Interviewer: The surface under discussion is a mostly strand-built face of an aspartyl protease family protein from Halobacteria, edged by loops and a short stretch of helix. The sequence may be only one domain of the protein.
Target: MTGSPIVGLVEEVIVGGERATATVLAKCDTGAKRTSIDAALADDLGLGEGADEVRVRSSNGVEERSVYPFDVELRGRTHAVEASVTDRSAMRYDVILGRDVLRSYLVDSSLERAT
The binder covering that face is a nanobody, numbered sequentially along its chain, and it is the first reference.
Starting nanobody: QVQLVESGGGLVQAGGSLRLSCAASGSIFRLDPMGWYRQAPGKERELVAAISGFGRTNYADSVKGRFTISRDNAKNTVYLQMNSLKPEDTAVYYCNFREITIRPGGVTEGDYWGKGTPVTVSS
What does it meet there?

Designer: A patch that is both greasy and acidic. The target offers Ile14, Ala22, Val24 and Leu41 for burial, and Glu12, Glu18, Asp71 and Glu73 as negative charges. Thr21 and Thr23 lie on strands that the binder's third loop runs along. In the starting model, the binder's Arg30, Arg56 and Arg103 form salt bridges with those acids, while Leu31, Phe54, Ile100 and Ile102 supply greasy contact. Structures and verdicts alike come from computation: each call on binding is a forecast from a modelled interface, not a measurement.

Interviewer: If methionine in place of Arg56 and lysine in place of Arg98 go in together, is the complex more or less stable?

Designer: Less stable, by the prediction, so the reference stays. Arg56, in the second loop, bridges the target's Glu18 and Asp71. Arg98, in the third, sits near the target's Arg19, an unfavorable pairing of like charges that lysine would keep. The variant's model is too uncertain to show new contacts. Methionine has no charge to offer those two acids, which probably hurts.

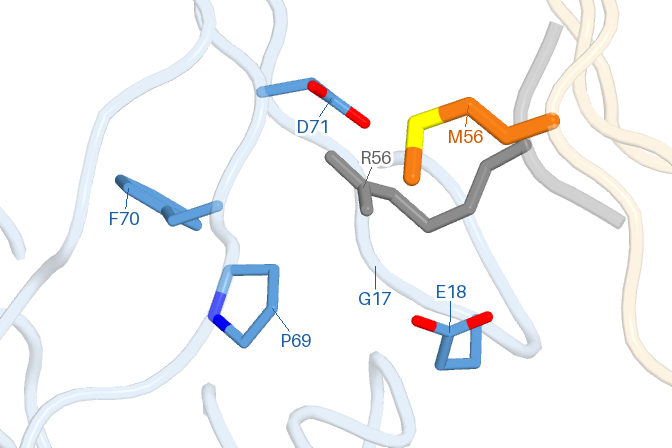
Methionine (orange) in place of Arg56 (gray), laid onto the earlier design's pose, near Glu18 and Asp71 of the target (blue). The close-ups each come from a single predicted structure, whose polar contacts are dashed; only those that persist from model to model count as bonds in the text.

Interviewer: Next, serine in place of Arg30 with asparagine in place of Arg98. Is that neutral for binding?

Designer: No, it is predicted to be detrimental, and the reference holds. Arg30, in the first loop, has a salt bridge with the target's Glu73 that serine cannot make. Asparagine removes the like charge beside the target's Arg19, which sounds helpful, yet the pair still loses. No reliable placement emerges for either new residue, so the contacts leave the cause open.

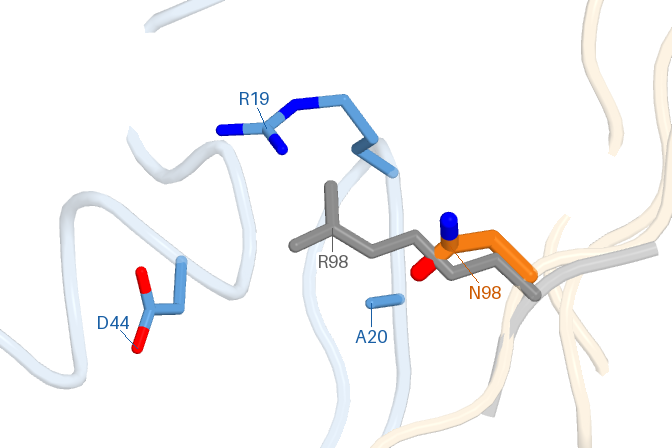
Asparagine in place of Arg98, with the target's Arg19, Ala20 and Asp44.

Interviewer: Which way does binding move with valine in place of Leu31 and glycine in place of Pro104?

Designer: Downward, according to the model; neither mutation is kept. Leu31 rests against the target's Ile14 and Glu73, and its backbone hydrogen-bonds to Thr21. Pro104, late in the third loop, covers the target's Leu25. The new contacts can't be read with confidence. Valine is still greasy, only smaller, whereas glycine has no side chain to cover Leu25, so the glycine may well be the costlier half.

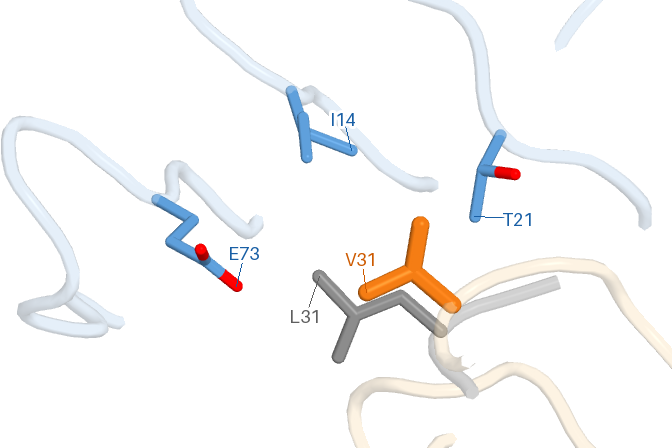
Valine in place of Leu31, beside the target's Ile14, Thr21 and Glu73.

Interviewer: Do serine in place of Phe29 and serine in place of Ile102 let the binder engage the target more strongly?

Designer: No, less strongly, the prediction says, and the reference is unchanged. Phe29 has no lasting contact with the target here. Ile102 is different: it nestles among the target's Ala22, Val24 and Leu41. The variant's own pose is unclear, but a small polar serine suits that greasy site poorly, so the change at 102 is the likelier problem.

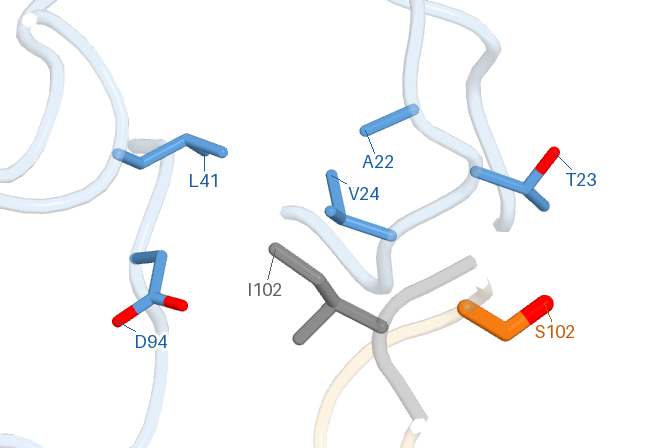
Serine in place of Ile102, near the target's Ala22, Val24 and Leu41.

Interviewer: And serine in place of Arg30 together with tyrosine in place of Ser52: more stable or less?

Designer: Less stable, as modelled, so this design is set aside. Arg30's bridge to the target's Glu73 is again at stake. Ser52, in the second loop, only grazes the target's Gly17, and tyrosine is far larger. Crowding is possible there, but without a dependable model of the variant the contacts don't settle which mutation matters more.

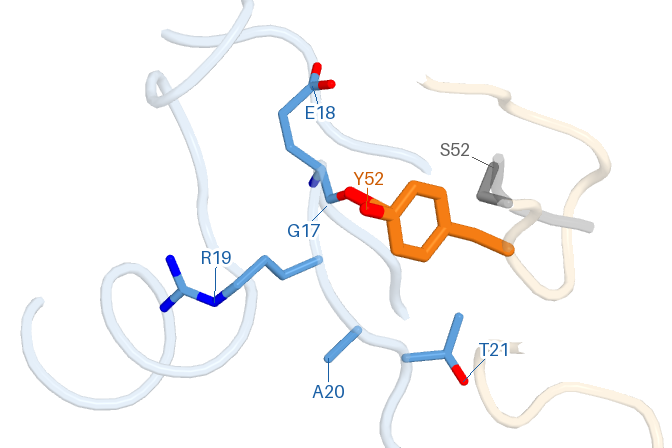
Tyrosine in place of Ser52, with the target's Gly17, Glu18 and Arg19 among the residues nearby.

Interviewer: Take lysine in place of Arg98 with arginine in place of Glu99. Is this pair neutral?

Designer: No, it is beneficial, and by a large predicted margin. Both mutations carry forward in a new reference. Lys98 now lies against the target's Ala20, and its backbone bonds with that of Thr21. Arg99 just brushes Thr21, where Glu99 had no steady contact. Leu31 also spreads onto the target's Asp71, Val72 and Thr78.

There are losses: Arg30's bridge to Glu73, Leu31's backbone bond to Thr21, and Phe54's contact with Val72. Swapping a negative charge for a positive one near an acidic surface probably helps. Lysine at 98 also appeared in a losing pair, so it isn't enough by itself to guarantee a gain.

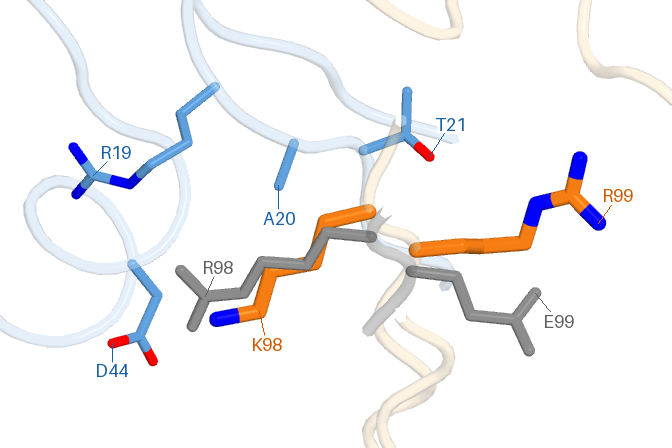
Lysine in place of Arg98 and arginine in place of Glu99, by the target's Arg19, Ala20, Thr21 and Asp44.

Interviewer: From that new reference, which direction does binding move with valine in place of Thr101 and tyrosine in place of Arg103?

Designer: Sharply downward, in the prediction, and the reference stays. Arg103 holds a salt bridge with the target's Glu12; Tyr103 finds no steady partner. Position 101 merely skims the target's Thr23 before and after. Elsewhere, Leu31 loses Thr78, and Lys98 ends up near the like-charged Arg19. The lost charge pairing at 103 is the most visible likely cause.

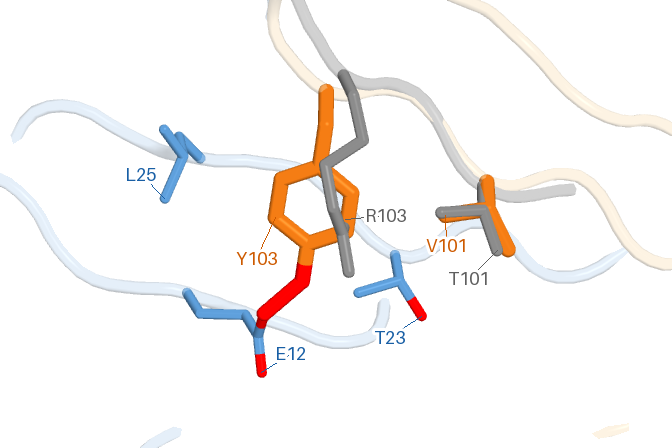
Valine in place of Thr101 and tyrosine in place of Arg103, with the target's Glu12, Thr23 and Leu25.

Interviewer: Does the binder grip more strongly with serine in place of Leu31 and isoleucine in place of Asp32?

Designer: No, far less strongly, by the forecast; neither is adopted. Leu31 touches the target's Ile14, Asp71, Val72, Glu73 and Thr78, and Asp32 hydrogen-bonds to Thr21. Both replacements are left without steady contacts, and Asn58 of the binder loses its place against the target's Gly50. The pair inverts the chemistry, polar where greasy worked and greasy where polar worked, which plausibly explains the large drop.

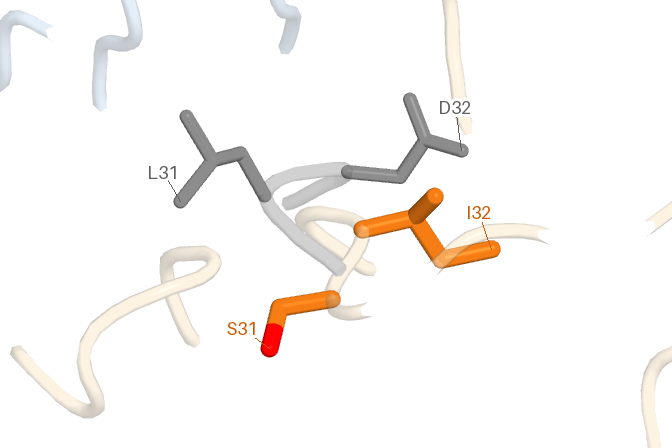
Serine in place of Leu31 and isoleucine in place of Asp32, the old binder laid onto the new pose, with no target residue close enough to be drawn.

Interviewer: What about lysine in place of Phe54 and tryptophan in place of Arg56? Is the complex more or less stable?

Designer: Much less stable, the model predicts, and the reference is kept. Phe54, in the second loop, covers the target's Asp71, Thr78, His79 and Ala80. Arg56 bridges Glu18 and Asp71 and lies along Pro69. The variant has no trustworthy pose. Lysine could in principle attract Asp71, but it gives up the aromatic ring, and tryptophan gives up the charge, so each site probably loses what it was using.

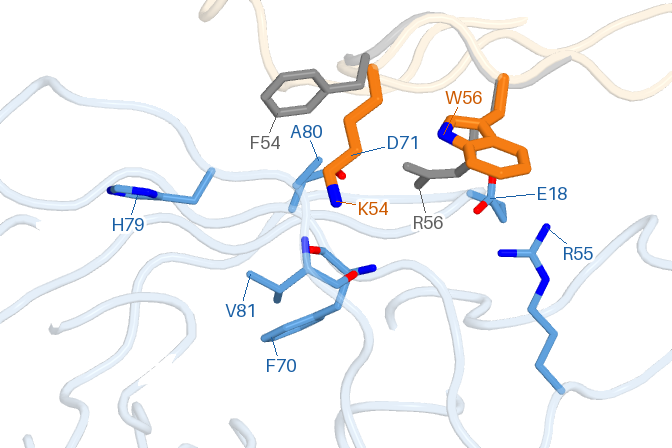
Lysine in place of Phe54 and tryptophan in place of Arg56, laid onto the earlier design's pose, near the target's Glu18, Asp71, His79 and Ala80.

Interviewer: Is leucine in place of Lys98, alongside tyrosine in place of Arg99, a neutral change?

Designer: No, it is predicted to be strongly detrimental, so the lysine and arginine remain. Lys98 leans on the target's Ala20 and has the backbone pairing with Thr21; Arg99 lightly meets Thr21. What replaces those contacts is not resolved. The design removes two positive charges facing a largely acidic surface, a reasonable guess at the cause, though the two sites can't be separated.

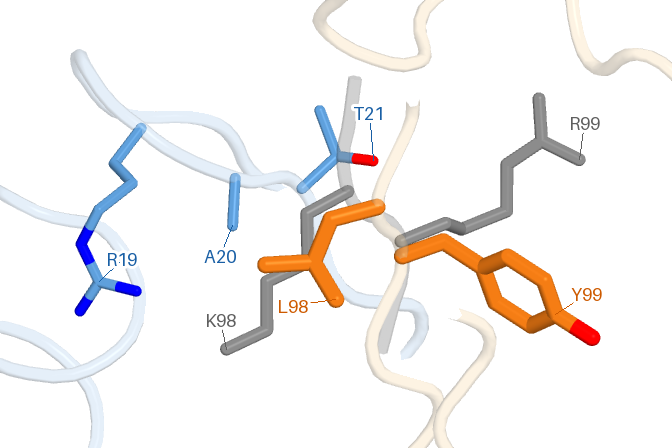
Leucine in place of Lys98 and tyrosine in place of Arg99, near the target's Arg19, Ala20 and Thr21.

Interviewer: Where does binding go with lysine in place of Leu31 and valine in place of Phe54?

Designer: A long way down, by the prediction, and the reference doesn't change. Lys31 only skims the target's Thr21 and Glu73, losing most of leucine's coverage. Val54 keeps Asp71 but no longer reaches Thr78, His79 or Ala80. Pro33 gains contact with Thr21, while Asp32 loses its packing there and Lys98 again nears Arg19. Lost greasy and aromatic surface probably outweighs any attraction between Lys31 and Glu73.

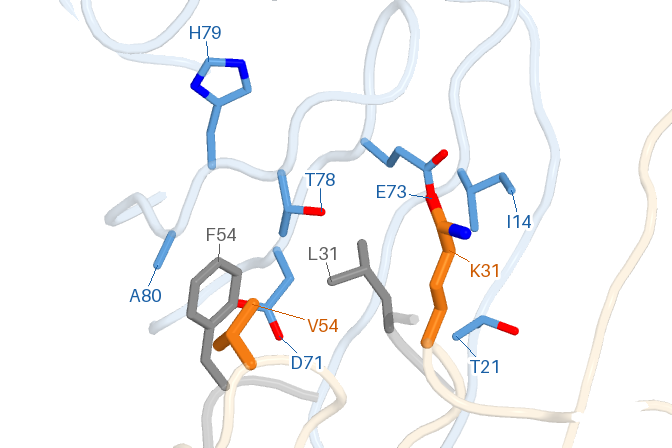
Lysine in place of Leu31 and valine in place of Phe54, with the target's Ile14, Asp71, Glu73, Thr78 and His79 among those drawn.

Interviewer: Does glutamine in place of Arg99, with threonine in place of Ile100, strengthen the hold on the target?

Designer: No, it is expected to weaken it greatly, and both mutations are dropped. Ile100 sits against the target's Ala22 and Asp44, with backbone pairing to Thr21 and Thr23. Thr100 touches only Ala20, and Gln99 has no steady contact. The whole binder shifts: Leu31 leaves Asp71, Val72 and Glu73, while Phe54 moves to Ile14 and Val15. Arg30 regains its bridge to Glu73, yet that doesn't rescue the design. Threonine is less greasy than isoleucine, which may loosen this central stretch.

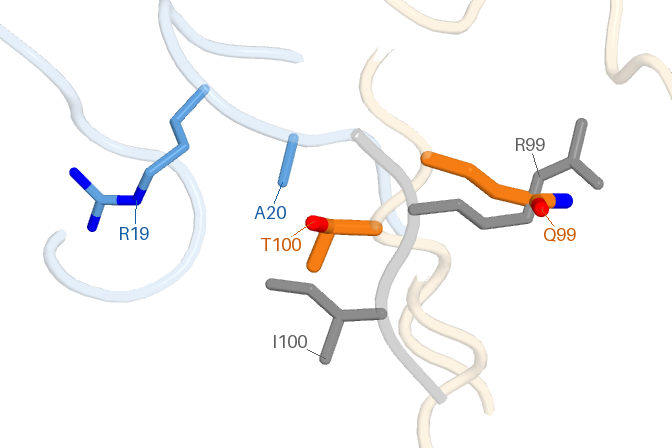
Glutamine in place of Arg99 and threonine in place of Ile100, the old binder laid onto the new pose, near the target's Arg19 and Ala20.

Interviewer: Now serine in place of Phe29 and valine in place of Leu31. More stable, or less?

Designer: More stable, by a plain predicted margin, and both enter the reference. Phe29 had been resting on the target's Ile14; Ser29 instead hydrogen-bonds to Glu73. Val31 keeps Ile14, Asp71, Glu73 and Thr78, giving up only Val72. Arg30 now lies on Thr78 and Arg99 settles onto Thr21, though Asn58 loses Gly50.

A small polar residue beside an acid is a sensible match. Each mutation also sat in an earlier losing pair, so their former partners, or the older background, may have been the trouble.

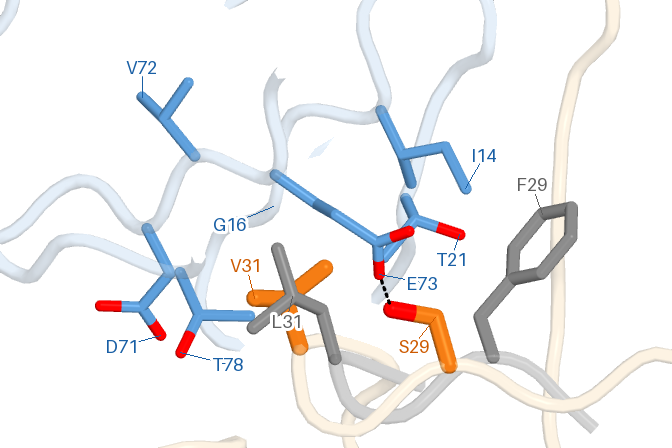
Serine in place of Phe29 and valine in place of Leu31, by the target's Ile14, Asp71, Glu73 and Thr78, among others.

Interviewer: With that reference, is leucine in place of Pro33 plus tryptophan in place of Lys98 neutral?

Designer: No, it is detrimental, and heavily so in the prediction; the reference stands. Pro33, in the first loop, fits against the target's Glu18, Arg19 and Ala20. Lys98 covers Ala20 and pairs through its backbone with Thr21. The new arrangement can't be trusted in detail. Tryptophan is much bulkier than lysine and uncharged, a poor swap here, but leucine's share is unknown.

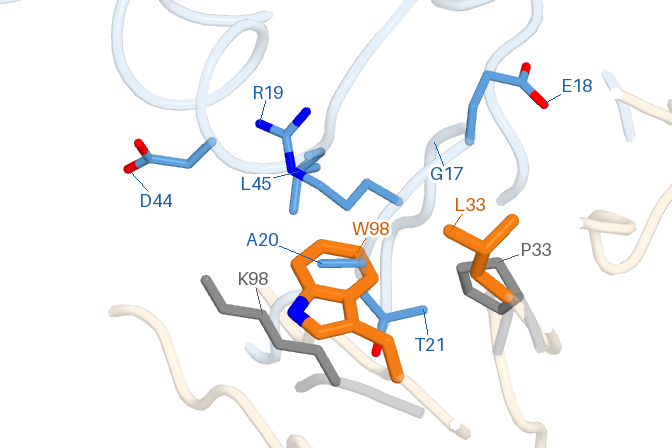
Leucine in place of Pro33 and tryptophan in place of Lys98, laid onto the earlier design's pose, near the target's Glu18, Arg19, Ala20 and Thr21.

Interviewer: Which way does serine in place of Ala50, with leucine in place of Arg99, push binding?

Designer: Steeply downward, as predicted, so neither is retained. Ala50 has only a faint contact with the target's Glu18. Arg99 does more, hydrogen-bonding to Thr21 and lying against it. Leucine's side chain can neither form that bond nor carry the charge, so position 99 is the likelier weak point, though the variant's contacts are unresolved.

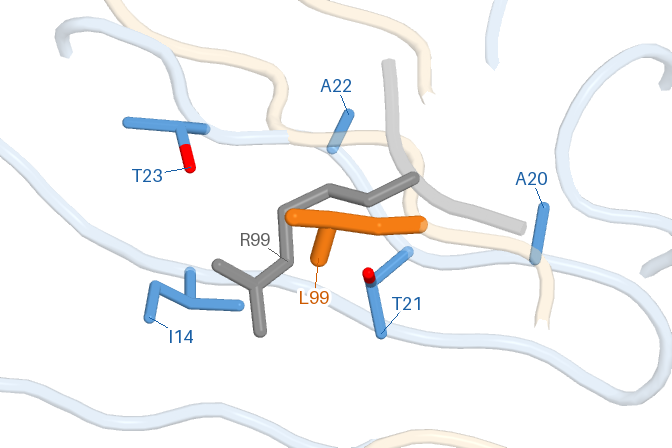
Leucine in place of Arg99, laid onto the earlier design's pose, with the target's Ala20, Thr21 and Ala22 among those drawn.

Interviewer: Do methionine in place of Pro33 and valine in place of Ile100 make for stronger engagement?

Designer: No, much weaker engagement, the model says, and the reference remains. Met33 keeps the target's Arg19 and Ala20 but loses Glu18. Val100 keeps Ala22 and the backbone bond to Thr23 but loses the one to Thr21. The binder also shifts: Ser29 loses Glu73, Arg30 leaves Thr78, Val31 leaves Asp71, and Phe54 moves toward Ile14, Val15 and Gly16. Small changes in side-chain size may be enough to disturb the fit, but the contacts don't say which one starts it.

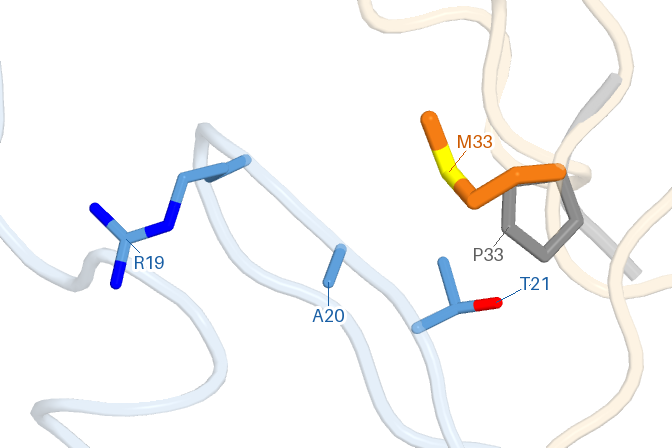
Methionine in place of Pro33, the old binder laid onto the new pose, near the target's Arg19, Ala20 and Thr21.

Interviewer: And if threonine in place of Ser52 joins valine in place of Ile100, how stable is the complex?

Designer: Far less stable, by the prediction; the reference keeps Ser52 and Ile100. Ser52 makes only light contact with the target's Gly17, Glu18 and Asp71. Ile100 has the backbone pairing with Thr21 and Thr23 and covers Ala22. No firm pose shows what changes. Valine fills less space than isoleucine, a possible cost at that site, but threonine's added bulk can't be excluded.

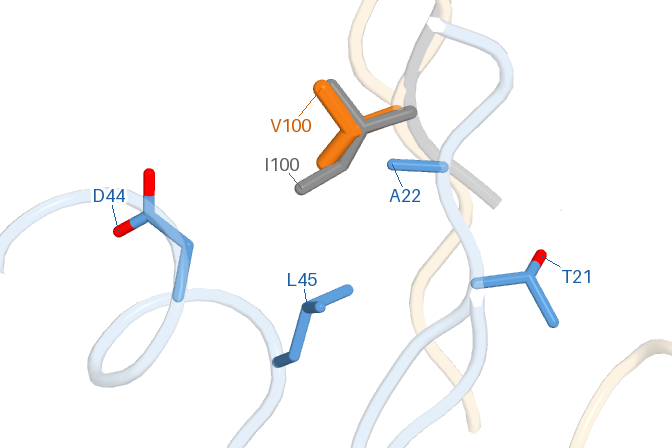
Valine in place of Ile100, beside the target's Thr21, Ala22, Asp44 and Leu45.

Interviewer: Is serine in place of Phe54 neutral when tyrosine also replaces Phe97?

Designer: No, it is very detrimental in the prediction, and both are rejected. Ser54 gains a hydrogen bond to the target's Asp71 but abandons Thr78, His79 and Ala80. Phe97's slight touch on Thr21 disappears, and Arg99 no longer packs there. One polar contact probably doesn't repay the loss of a broad aromatic surface.

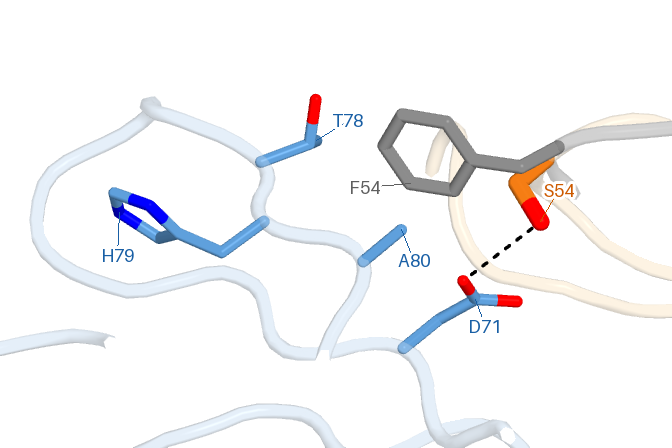
Serine in place of Phe54, with the target's Asp71, Thr78, His79 and Ala80.

Interviewer: What direction does binding take with tyrosine in place of Phe54 and threonine in place of Ile102?

Designer: Strongly downward again, by the forecast, so the reference survives. That is surprising at 54: Tyr54 keeps all four of phenylalanine's contacts and adds hydrogen bonds to the target's Thr78 and His79. Thr102 keeps its backbone bond to Thr23 but loses Val24. The less greasy residue at 102 is therefore the likelier fault, though tyrosine isn't cleared.

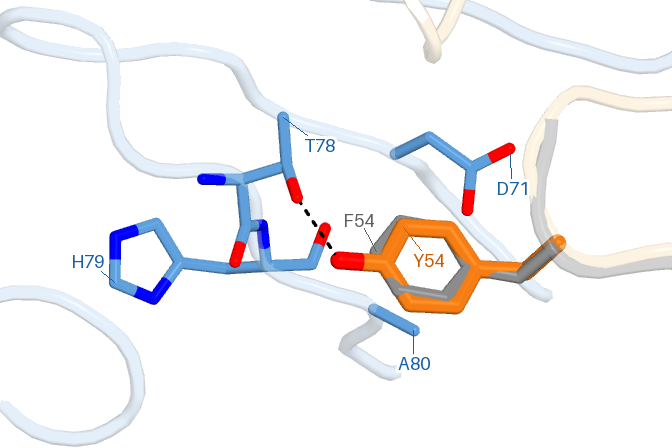
Tyrosine in place of Phe54, with the target's Asp71, Thr78, His79 and Ala80.

Interviewer: So which design comes out best overall?

Designer: The current reference, predicted to bind far better than the starting nanobody. It carries four mutations: serine in place of Phe29, valine in place of Leu31, lysine in place of Arg98 and arginine in place of Glu99.
Final nanobody: QVQLVESGGGLVQAGGSLRLSCAASGSISRVDPMGWYRQAPGKERELVAAISGFGRTNYADSVKGRFTISRDNAKNTVYLQMNSLKPEDTAVYYCNFKRITIRPGGVTEGDYWGKGTPVTVSS

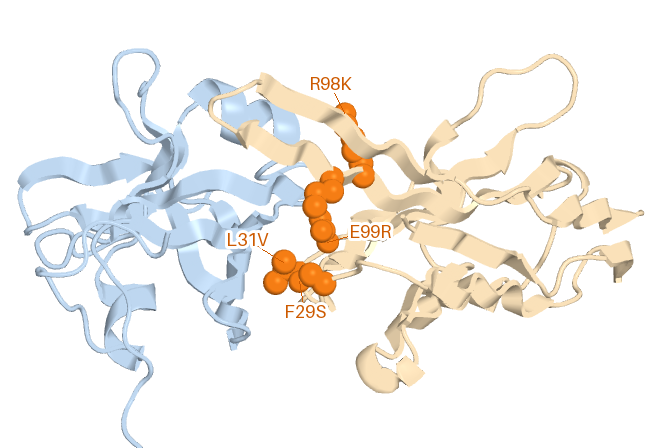
The whole final complex, target pale blue and binder pale orange, with the side chains that differ from the start as orange spheres.

Interviewer: What does this target want from a binder?

Designer: The predictions favor a greasy core with polar and positive groups around it. At 31, a medium-sized greasy side chain such as valine or leucine suits the ground between the target's Ile14 and Thr78; serine and lysine both lose contact. At 54, an aromatic ring covers Asp71 through Ala80, and lysine, valine and serine all sit in losing pairs. Tyrosine remains unresolved. At 100 and 102, isoleucine looks best, since every smaller or more polar replacement tried comes with a loss.

Around that core, Arg56 answers Glu18 and Asp71, Asp32 and Arg99 hydrogen-bond to Thr21, Lys98 covers Ala20, and Ser29 reaches Glu73. Pro33 is best left alone. Arg103 pairs with Glu12 in earlier models but isn't among the final model's listed contacts, so its role is less certain. Arg30's bridge to Glu73 seems dispensable, because the best design lacks it.

What to avoid is stripping positive charge from 56, 98 or 99, or putting polar residues into the greasy sites. All of this keeps one caveat: the mutations came in pairs, so no single residue's share is proven, and whether any of these designs really binds is unknown.